Researcher: The target is the bacterial ribonuclease VapC.

Target sequence: MWLLDTMVISEMRRQAPDTQVVSWLSSAPENSLYLSVVTISEIQRGIVRQRDKDSLFAERLRHWLDTLLKNYADRILPVTPEIACRWGELSAAAGHDGGDVIIAATALQHGLTVVTRNERHYKPFQVAILNPYKHRLPQQIPPGLKE

Starting binder: SEEDEKELKENEKFLKLVMRKGKELEKKGDKEELIEIYEQALEYLKYKIRVFKVLAIFGMPEYQKAYKKIIKQLVKAYKEVAKKLKKALQ

Folding the sequences together gives this model.
């Protein structure tokens, strides 16, 4: 089962998302895709910062976040006391306290694989990693049906 | 949008190609290859449906109407090819 990082979810809101990322996500079993509540915080922070640059785009992102929260709430994992303890351990060992630390702690507590483009950010935490930007899938137009 | 219309046209072309090749194989009497072509088409259509369902879940709200329209088209095409496969298996 899978914990998507913020960058992977942000890819999906693009008009033309990376085809390898979309293909991988479409191959995953339904109900196997999870988000951290930290991803919600990171998206909200981006919306607030975007408001001064492009208020119309910030409003579109707000609607996107609201839709995600409404439709996906049961797969957004909270930071529990157990996850907070893991977070503190990983933060101390890593010497920093970023959202990637909390996502890694969440993944370790639930036995999830982190789905990320930024493999280097997660390697120090010894969490299972999958990079969907590099993960090739065999779903192509069958040769006999090409013209 | 232009991207949505391009997708709808490509899917229409795919279905037409499947039906044309199916007719050719029926005339040849090659039942095994006929079944294989329809099975391959169904797997591809099923894959495309999953792609657009994922886009509908995670994509921007303004794209939802187009994604749902594409999904409806693909489901209709799936049902049409599934009918052909069922008949070929008889």
């Amino acid at each position: 089962m899978w914990l998507l990082d913020t960058m992977v979810i942000s890819e999906m809101r693009r008009q033309a998302p990376d085809t390898q990322v979309v293909s991988w996500l479409s191959s995953a079993p339904e109900n196997s895709l999870y988000l951290s509540v930290v991803t919600i915080s990171e998206i909200q922070r981006g919306i607030v910062r975007q408001r001064d640059k492009d208020s119309l785009f910030a409003e579109r992102l707000r609607h996107w976040l609201d839709t995600l929260l409404k439709n996906y709430a049961d797969r957004i994992l909270p930071v529990t006391p157990e996850i907070a303890c893991r977070w503190g351990e990983l933060s101390a060992a890593a010497g920093h306290d970023g959202g990637d630390v909390i996502i890694a702690a969440t993944a370790l507590q639930h036995g999830l694989t982190v789905v990320t483009r930024n493999e280097r950010h997660y390697k120090p935490f010894q969490v299972a990693i999958l990079n969907p930007y590099k993960h090739r899938l065999p779903q192509q137009i069958p040769p006999g049906l090409k013209e | 949008s232009e991207e949505d219309e391009k997708e709808l046209k490509e899917n229409e072309k795919f279905l037409k190609l499947v039906m044309r090749k199916g007719k050719e194989l029926e005339k040849k009497g090659d039942k095994e290859e006929l079944i294989e072509i329809y099975e391959q088409a169904l797997e591809y259509l099923k894959y495309k449906i999953r792609v657009f369902k994922v886009l509908a879940i995670f994509g921007m709200p303004e794209y939802q109407k187009a994604y749902k329209k594409i999904i409806k088209q693909l489901v209709k095409a799936y049902k049409e090819v599934a009918k052909k496969l069922k008949k070929a298996l008889q």

Modeller: All structures and binding outcomes here are computed, not measured.

Researcher: What do Val51Leu and Leu55Trp do in the binder's second helix?

Modeller: The variant ranks worse, so the start remains the incumbent. Leu51 trades the target's Val22 for Ser26, while Trp55 keeps target Pro17 and Val22 and adds Met12. The extra bulk may fit poorly, but either mutation could be responsible.

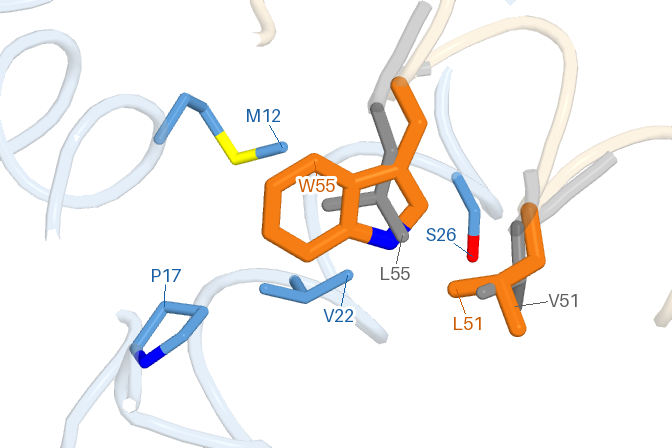
Leu55Trp and Val51Leu by target Met12, Pro17, Val22 and Ser26, with old side chains gray, new ones orange and target residues blue. In every panel, a dashed line is a polar contact in that particular model; only those that persist from model to model count as bonds in the text.

Researcher: What about Gln40Phe and Ile57Arg, in the same helix?

Modeller: This pair ranks better and becomes the incumbent. Phe40 keeps the target's Pro142 and adds Ile141, nonpolar partners suited to a ring. Arg57 retains target Tyr72 and forms a salt bridge with Glu30, which isoleucine cannot. Either or both may help.

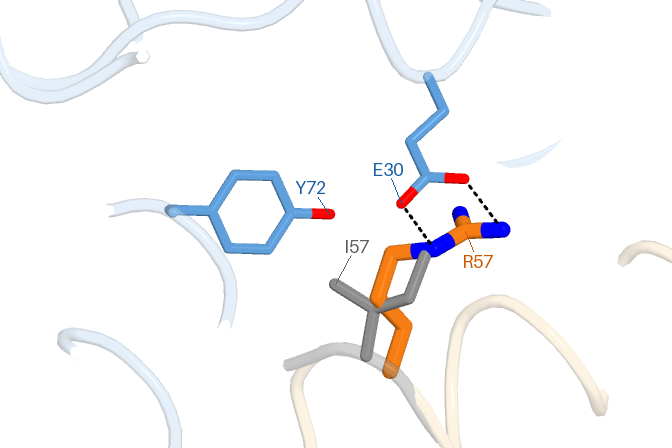
Ile57Arg with target Glu30 and Tyr72.

Researcher: And Phe40Leu with Val54Met?

Modeller: By the model, that design is less likely to bind. Leu40 touches the target's Pro142 but loses Ile141. Met54 adds target Met12 to Leu25 and Ser26, yet the longer reach apparently brings no net benefit.

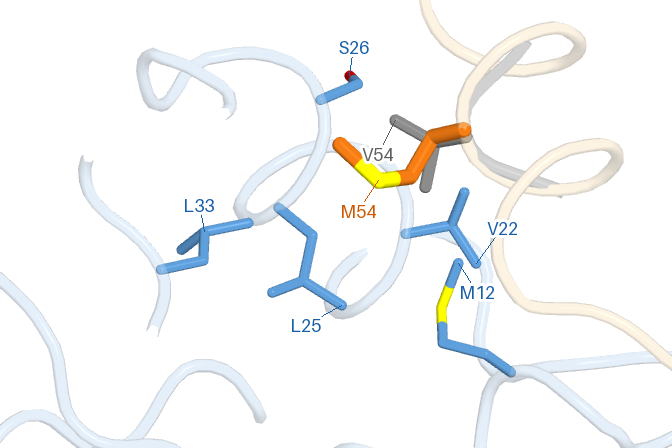
Val54Met among target Met12, Val22, Leu25, Ser26 and Leu33.

Researcher: Next come Ser1Val, Phe14Trp and Val51Gln.

Modeller: The ranking is about level, and the incumbent stays. Val1, like serine, only grazes the target's Gln15, and Gln51 still lies against Val22. Trp14, in the first helix, hydrogen-bonds to the backbone of target Gln140, while binder Ile37 loses target Leu145.

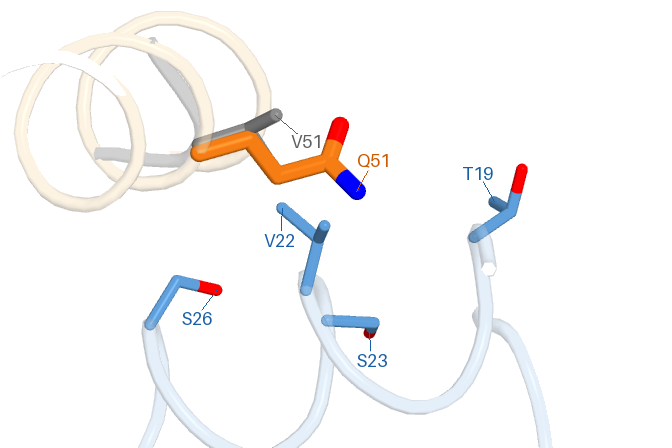
Val51Gln near target Thr19, Val22, Ser23 and Ser26.

Researcher: How do Tyr44Lys and Arg57Met fare?

Modeller: They rank worse. Tyr44 rested on the target's Gln139, whereas Lys44 merely brushes Ile141. Met57 still meets target Glu30 and Tyr72 but has no charge for the salt bridge. Both losses are plausible causes.

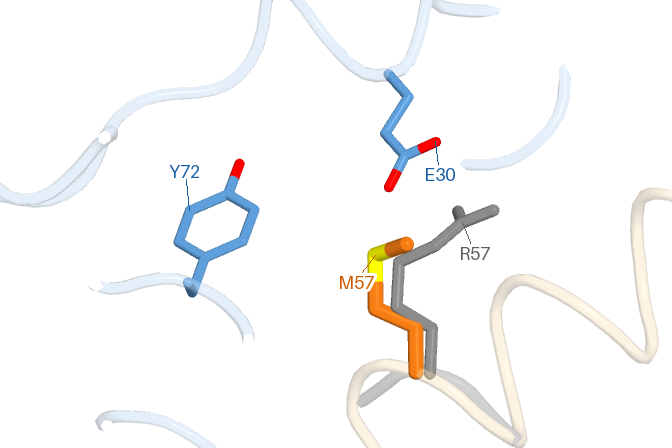
Arg57Met beside target Glu30 and Tyr72.

Researcher: What follows from Tyr47Thr, Leu55Trp and Phe58Tyr?

Modeller: The design ranks far worse, and the model cannot place it reliably. In the incumbent, Tyr47 hydrogen-bonds to the target's Ser23 and touches Pro138, Leu55 covers Pro17 and Val22, and Phe58 sits among Ile9, Met12, Leu33, Leu68 and Tyr72. Threonine may be too short, or a hydroxyl unwelcome in that greasy pocket.

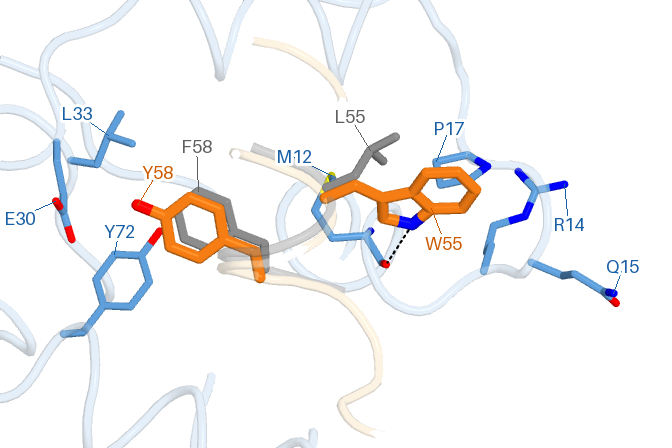
Phe58Tyr and Leu55Trp with target Met12, Pro17, Leu33 and Tyr72.

Researcher: Take Val51Leu, Phe58Met and Tyr63Asn.

Modeller: The model finds this more likely to bind, making it the incumbent. Leu51 touches the target's Ser23 as well as Val22. Met58 keeps target Met12, Tyr72 and the backbone hydrogen bond to Trp64, exchanging Ile9, Leu33 and Leu68 for Leu25. Asn63, in the third helix, lets go of target Gln15. Flexible methionine may fit more comfortably, though no mutation is isolated.

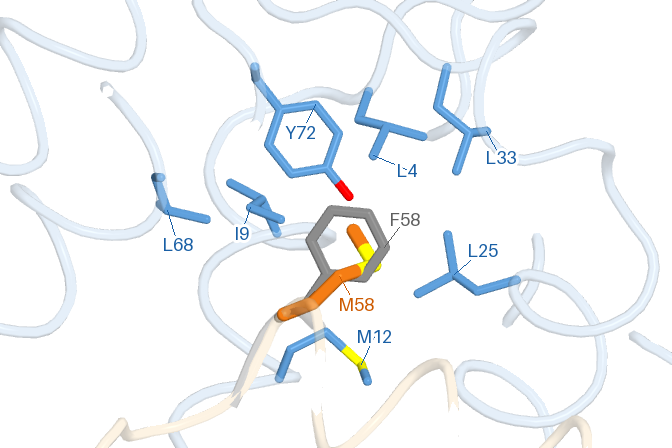
Phe58Met among target Ile9, Met12, Leu25, Leu33, Leu68 and Tyr72.

Researcher: And Tyr47Lys with the loop mutation Met60Val?

Modeller: It ranks far worse, with no dependable placement. Lysine removes the ring that met the target's Ser23 and Pro138. Short, branched valine probably cannot span target Arg13, Arg60, Leu61 and Trp64 as methionine does.

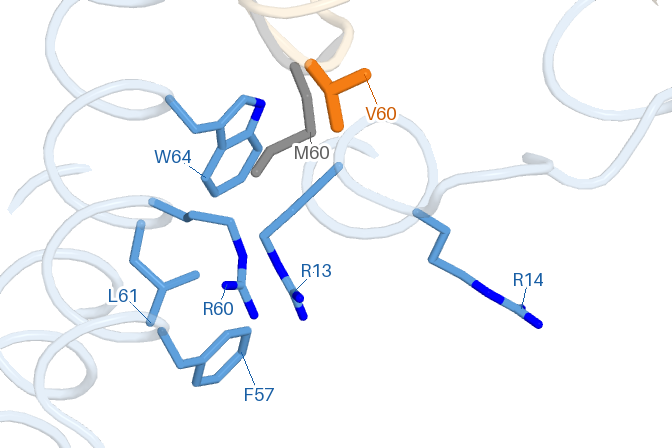
Met60Val near target Arg13, Arg60, Leu61 and Trp64.

Researcher: What of Tyr47Asn and Gly59Met?

Modeller: These are far less likely to bind, by the model, which leaves the complex uncertain. The ring at 47 is gone again. Gly59 only skims the target's Met12 and Trp64, and methionine might crowd that loop.

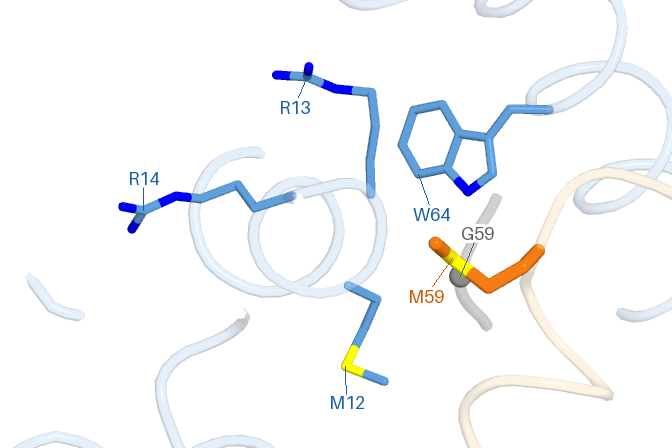
Gly59Met near target Met12, Arg13, Arg14 and Trp64.

Researcher: How about Phe40Ala and Tyr47Lys?

Modeller: The result ranks worse. Phe40 covered the target's Gln140, Ile141, Pro142 and Leu145, while tiny alanine keeps only Pro142. Lys47 trades target Ser23 and Pro138 for Gln139. A binding mode survives, suggesting that Met60Val contributed to the earlier collapse with Lys47.

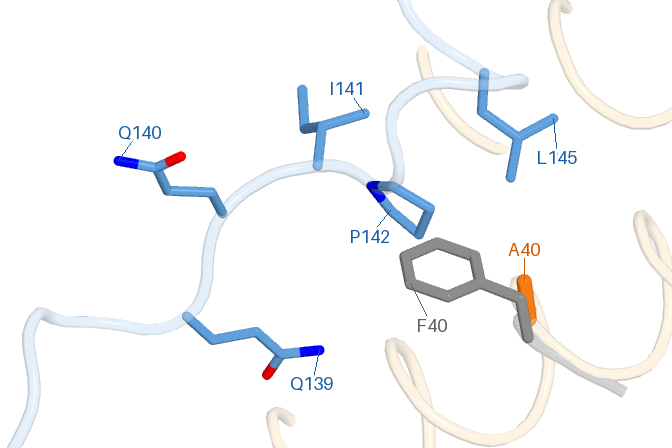
Phe40Ala beside target Gln139 through Pro142, and Leu145.

Researcher: Now Phe52Gln and Ala56Ile, in the second helix?

Modeller: They rank better and are carried forward. Neither position touches the target steadily, before or after, so their contacts do not explain it. Elsewhere, binder Ser1 gains a hydrogen bond to target Gln15, and binder Tyr44 and Val54 reach target Gln140 and Val22 respectively, while some contacts with the target's tail fade.

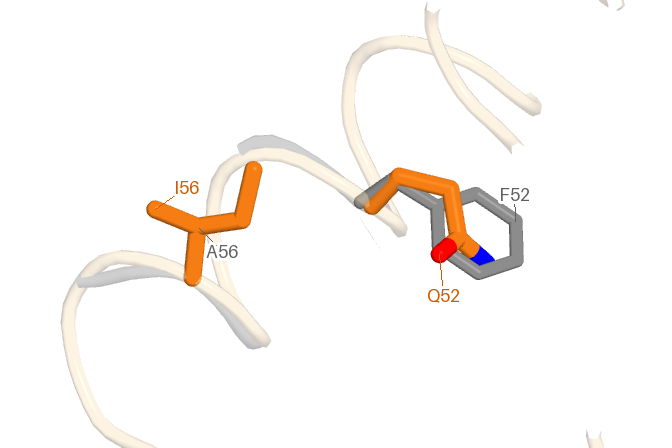
Phe52Gln and Ala56Ile, with no target residue close enough to draw.

Researcher: What happens with Ser1Asn and Asp4Asn, at the binder's N-terminus?

Modeller: The ranking hardly moves, so the incumbent holds. Asn1 loses serine's hydrogen bond to the target's Gln15, and Asn4 drops a faint contact with it. Those interactions seem dispensable.

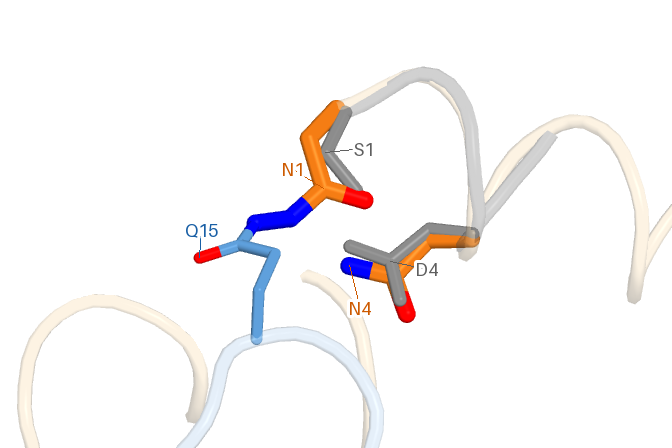
Ser1Asn and Asp4Asn with target Gln15.

Researcher: Consider Leu17Val, Lys46Glu and Met60Glu.

Modeller: Binding is less likely, by the model. Val17 settles closer against the target's Leu145, and position 46 has no steady partner either way. Glu60 forms salt bridges with target Arg13 and Arg60 but loses Leu61, and binder Glu62 loses its own bridge to target Arg60. The new charge pairs may not repay the lost nonpolar packing.

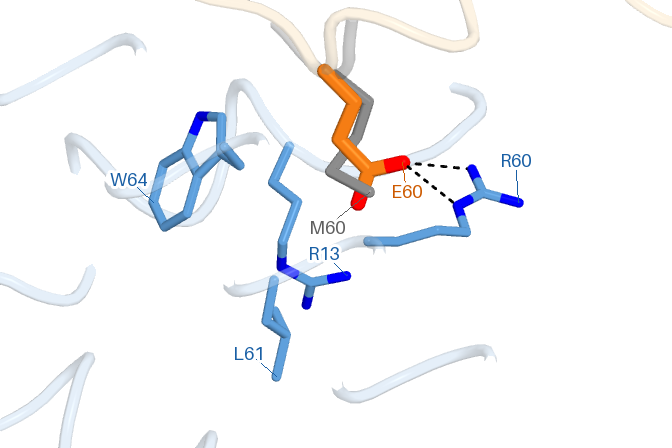
Met60Glu with target Arg13, Arg60, Leu61 and Trp64.

Researcher: And Met58Tyr with Gly59Ile?

Modeller: That ranks far worse, without a trustworthy position on the target. Met58 nestled against the target's Met12 and Leu25. A rigid, polar-tipped ring may not fit there, and isoleucine may strain the loop that glycine lets bend.

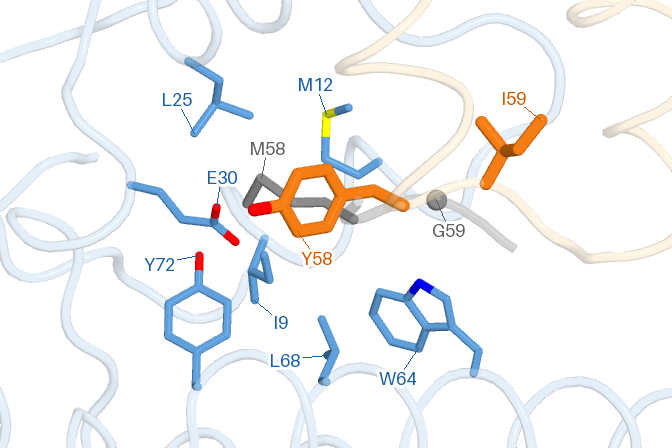
Met58Tyr and Gly59Ile near target Met12, Leu25, Trp64 and Tyr72.

Researcher: What do Leu17Tyr and Glu62Lys give?

Modeller: A design far less likely to bind, by the model, with no convincing arrangement. Leu17 only brushed the target's Leu145. Glu62, in the third helix, paired with target Arg60, which lysine would probably repel, though the bulkier Tyr17 could share the blame.

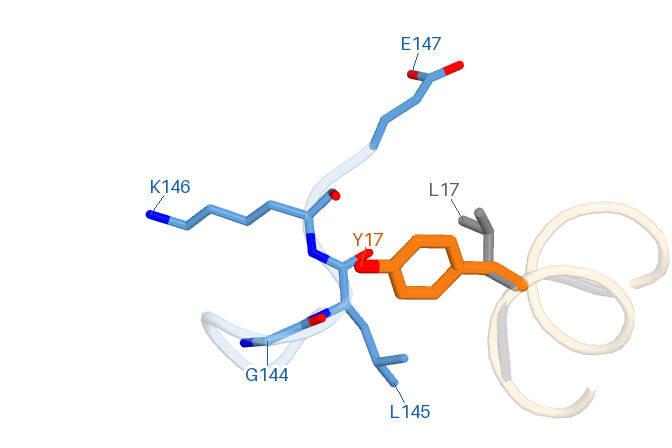
Leu17Tyr laid onto the earlier design's pose, by target Gly144 through Glu147.

Researcher: How does Ser1Asn combine with Lys46Glu and Met60Glu?

Modeller: The combination ranks worse. Asn1 loses the hydrogen bond to the target's Gln15, and Glu46 has no steady contact. Glu60 again pairs with target Arg13 and Arg60 as binder Glu62 loses its bridge. Since Asn1 was tolerated before, suspicion falls on the new glutamates, which never appear separately.

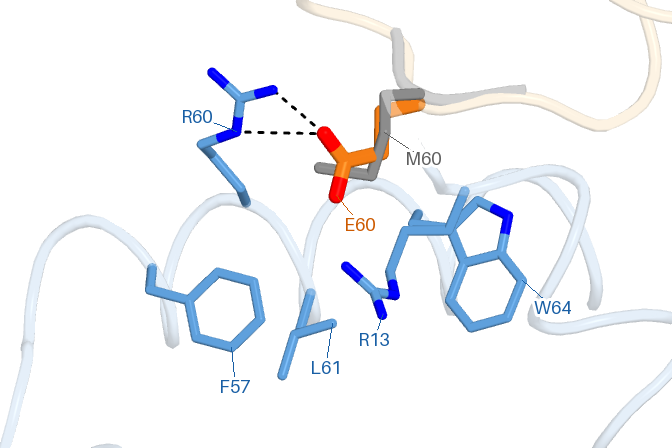
Met60Glu among target Arg13, Phe57, Arg60, Leu61 and Trp64.

Researcher: What about Met58Leu and Pro61Phe?

Modeller: They rank worse, and the binder shifts. Leu58 meets the target's Ile9 and Tyr72 instead of Met12 and Leu25, losing the backbone bond to Trp64. Phe61 leaves proline's seat on target His63 and Trp64 and just grazes Thr67 and Asn71. Either change in shape could dislodge this region.

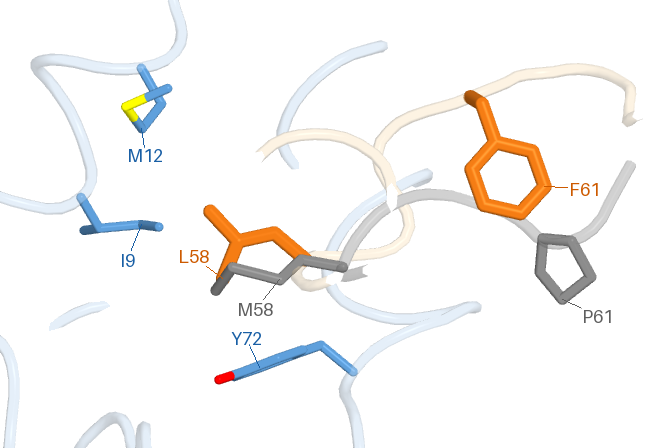
Met58Leu and Pro61Phe with target Ile9, Met12 and Tyr72, the old binder laid onto the new pose.

Researcher: And Tyr44Arg with Gly59Asn?

Modeller: Its rank is essentially unchanged, and the incumbent stays. Arg44 gives up tyrosine's packing on the target's Gln140 and lightly touches Ile141. Asn59 hydrogen-bonds to the backbone of target Met12 and Arg14, perhaps offsetting that loss. So glycine is not indispensable here.

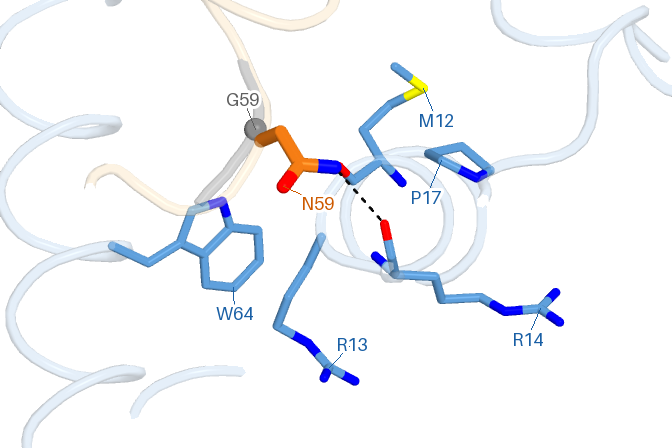
Gly59Asn with target Met12, Arg13, Arg14, Pro17 and Trp64.

Researcher: Which design is best overall?

Modeller: The one carrying Gln40Phe, Val51Leu, Phe52Gln, Ala56Ile, Ile57Arg, Phe58Met and Tyr63Asn. It ranks far better than the start, with a confidently predicted interface.

Final sequence: SEEDEKELKENEKFLKLVMRKGKELEKKGDKEELIEIYEFALEYLKYKIRLQKVLIRMGMPENQKAYKKIIKQLVKAYKEVAKKLKKALQ

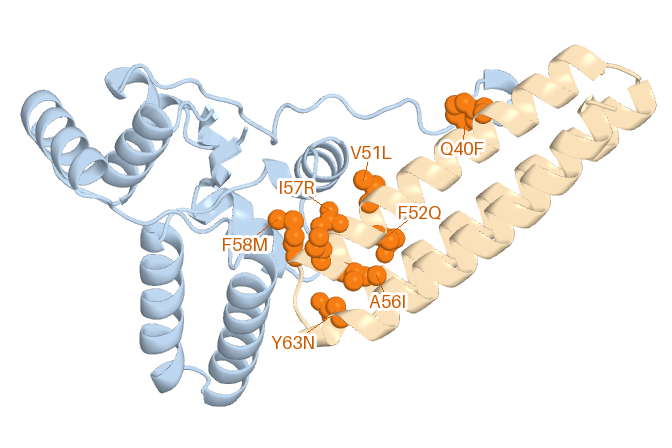
The final complex, target pale blue and binder pale orange, with side chains that differ from the start as orange spheres.

Researcher: What does this target want from a binder?

Modeller: Mutations came in groups, so individual preferences are inferences. The predictions favor a nonpolar face of moderate bulk: binder Leu51, Val54 and Leu55 around target Val22, and Met58 against target Met12 and Leu25. Binder Met60 and Pro61 extend that packing over target Trp64.

They also favor aromatic rings at binder 40, against target Ile141 and Pro142, and at 47, where tyrosine's hydroxyl can bond to target Ser23. Flanking charges should complement the target, with binder Arg57 facing Glu30 and binder Glu62 facing Arg60.

On the binder, they argue against replacing Tyr47, shrinking Phe40, or reversing the charge at 62. Tryptophan at 55, tyrosine at 58, large nonpolar residues at 59, and valine or glutamate at 60 appear only in designs that rank worse, even when they add contacts.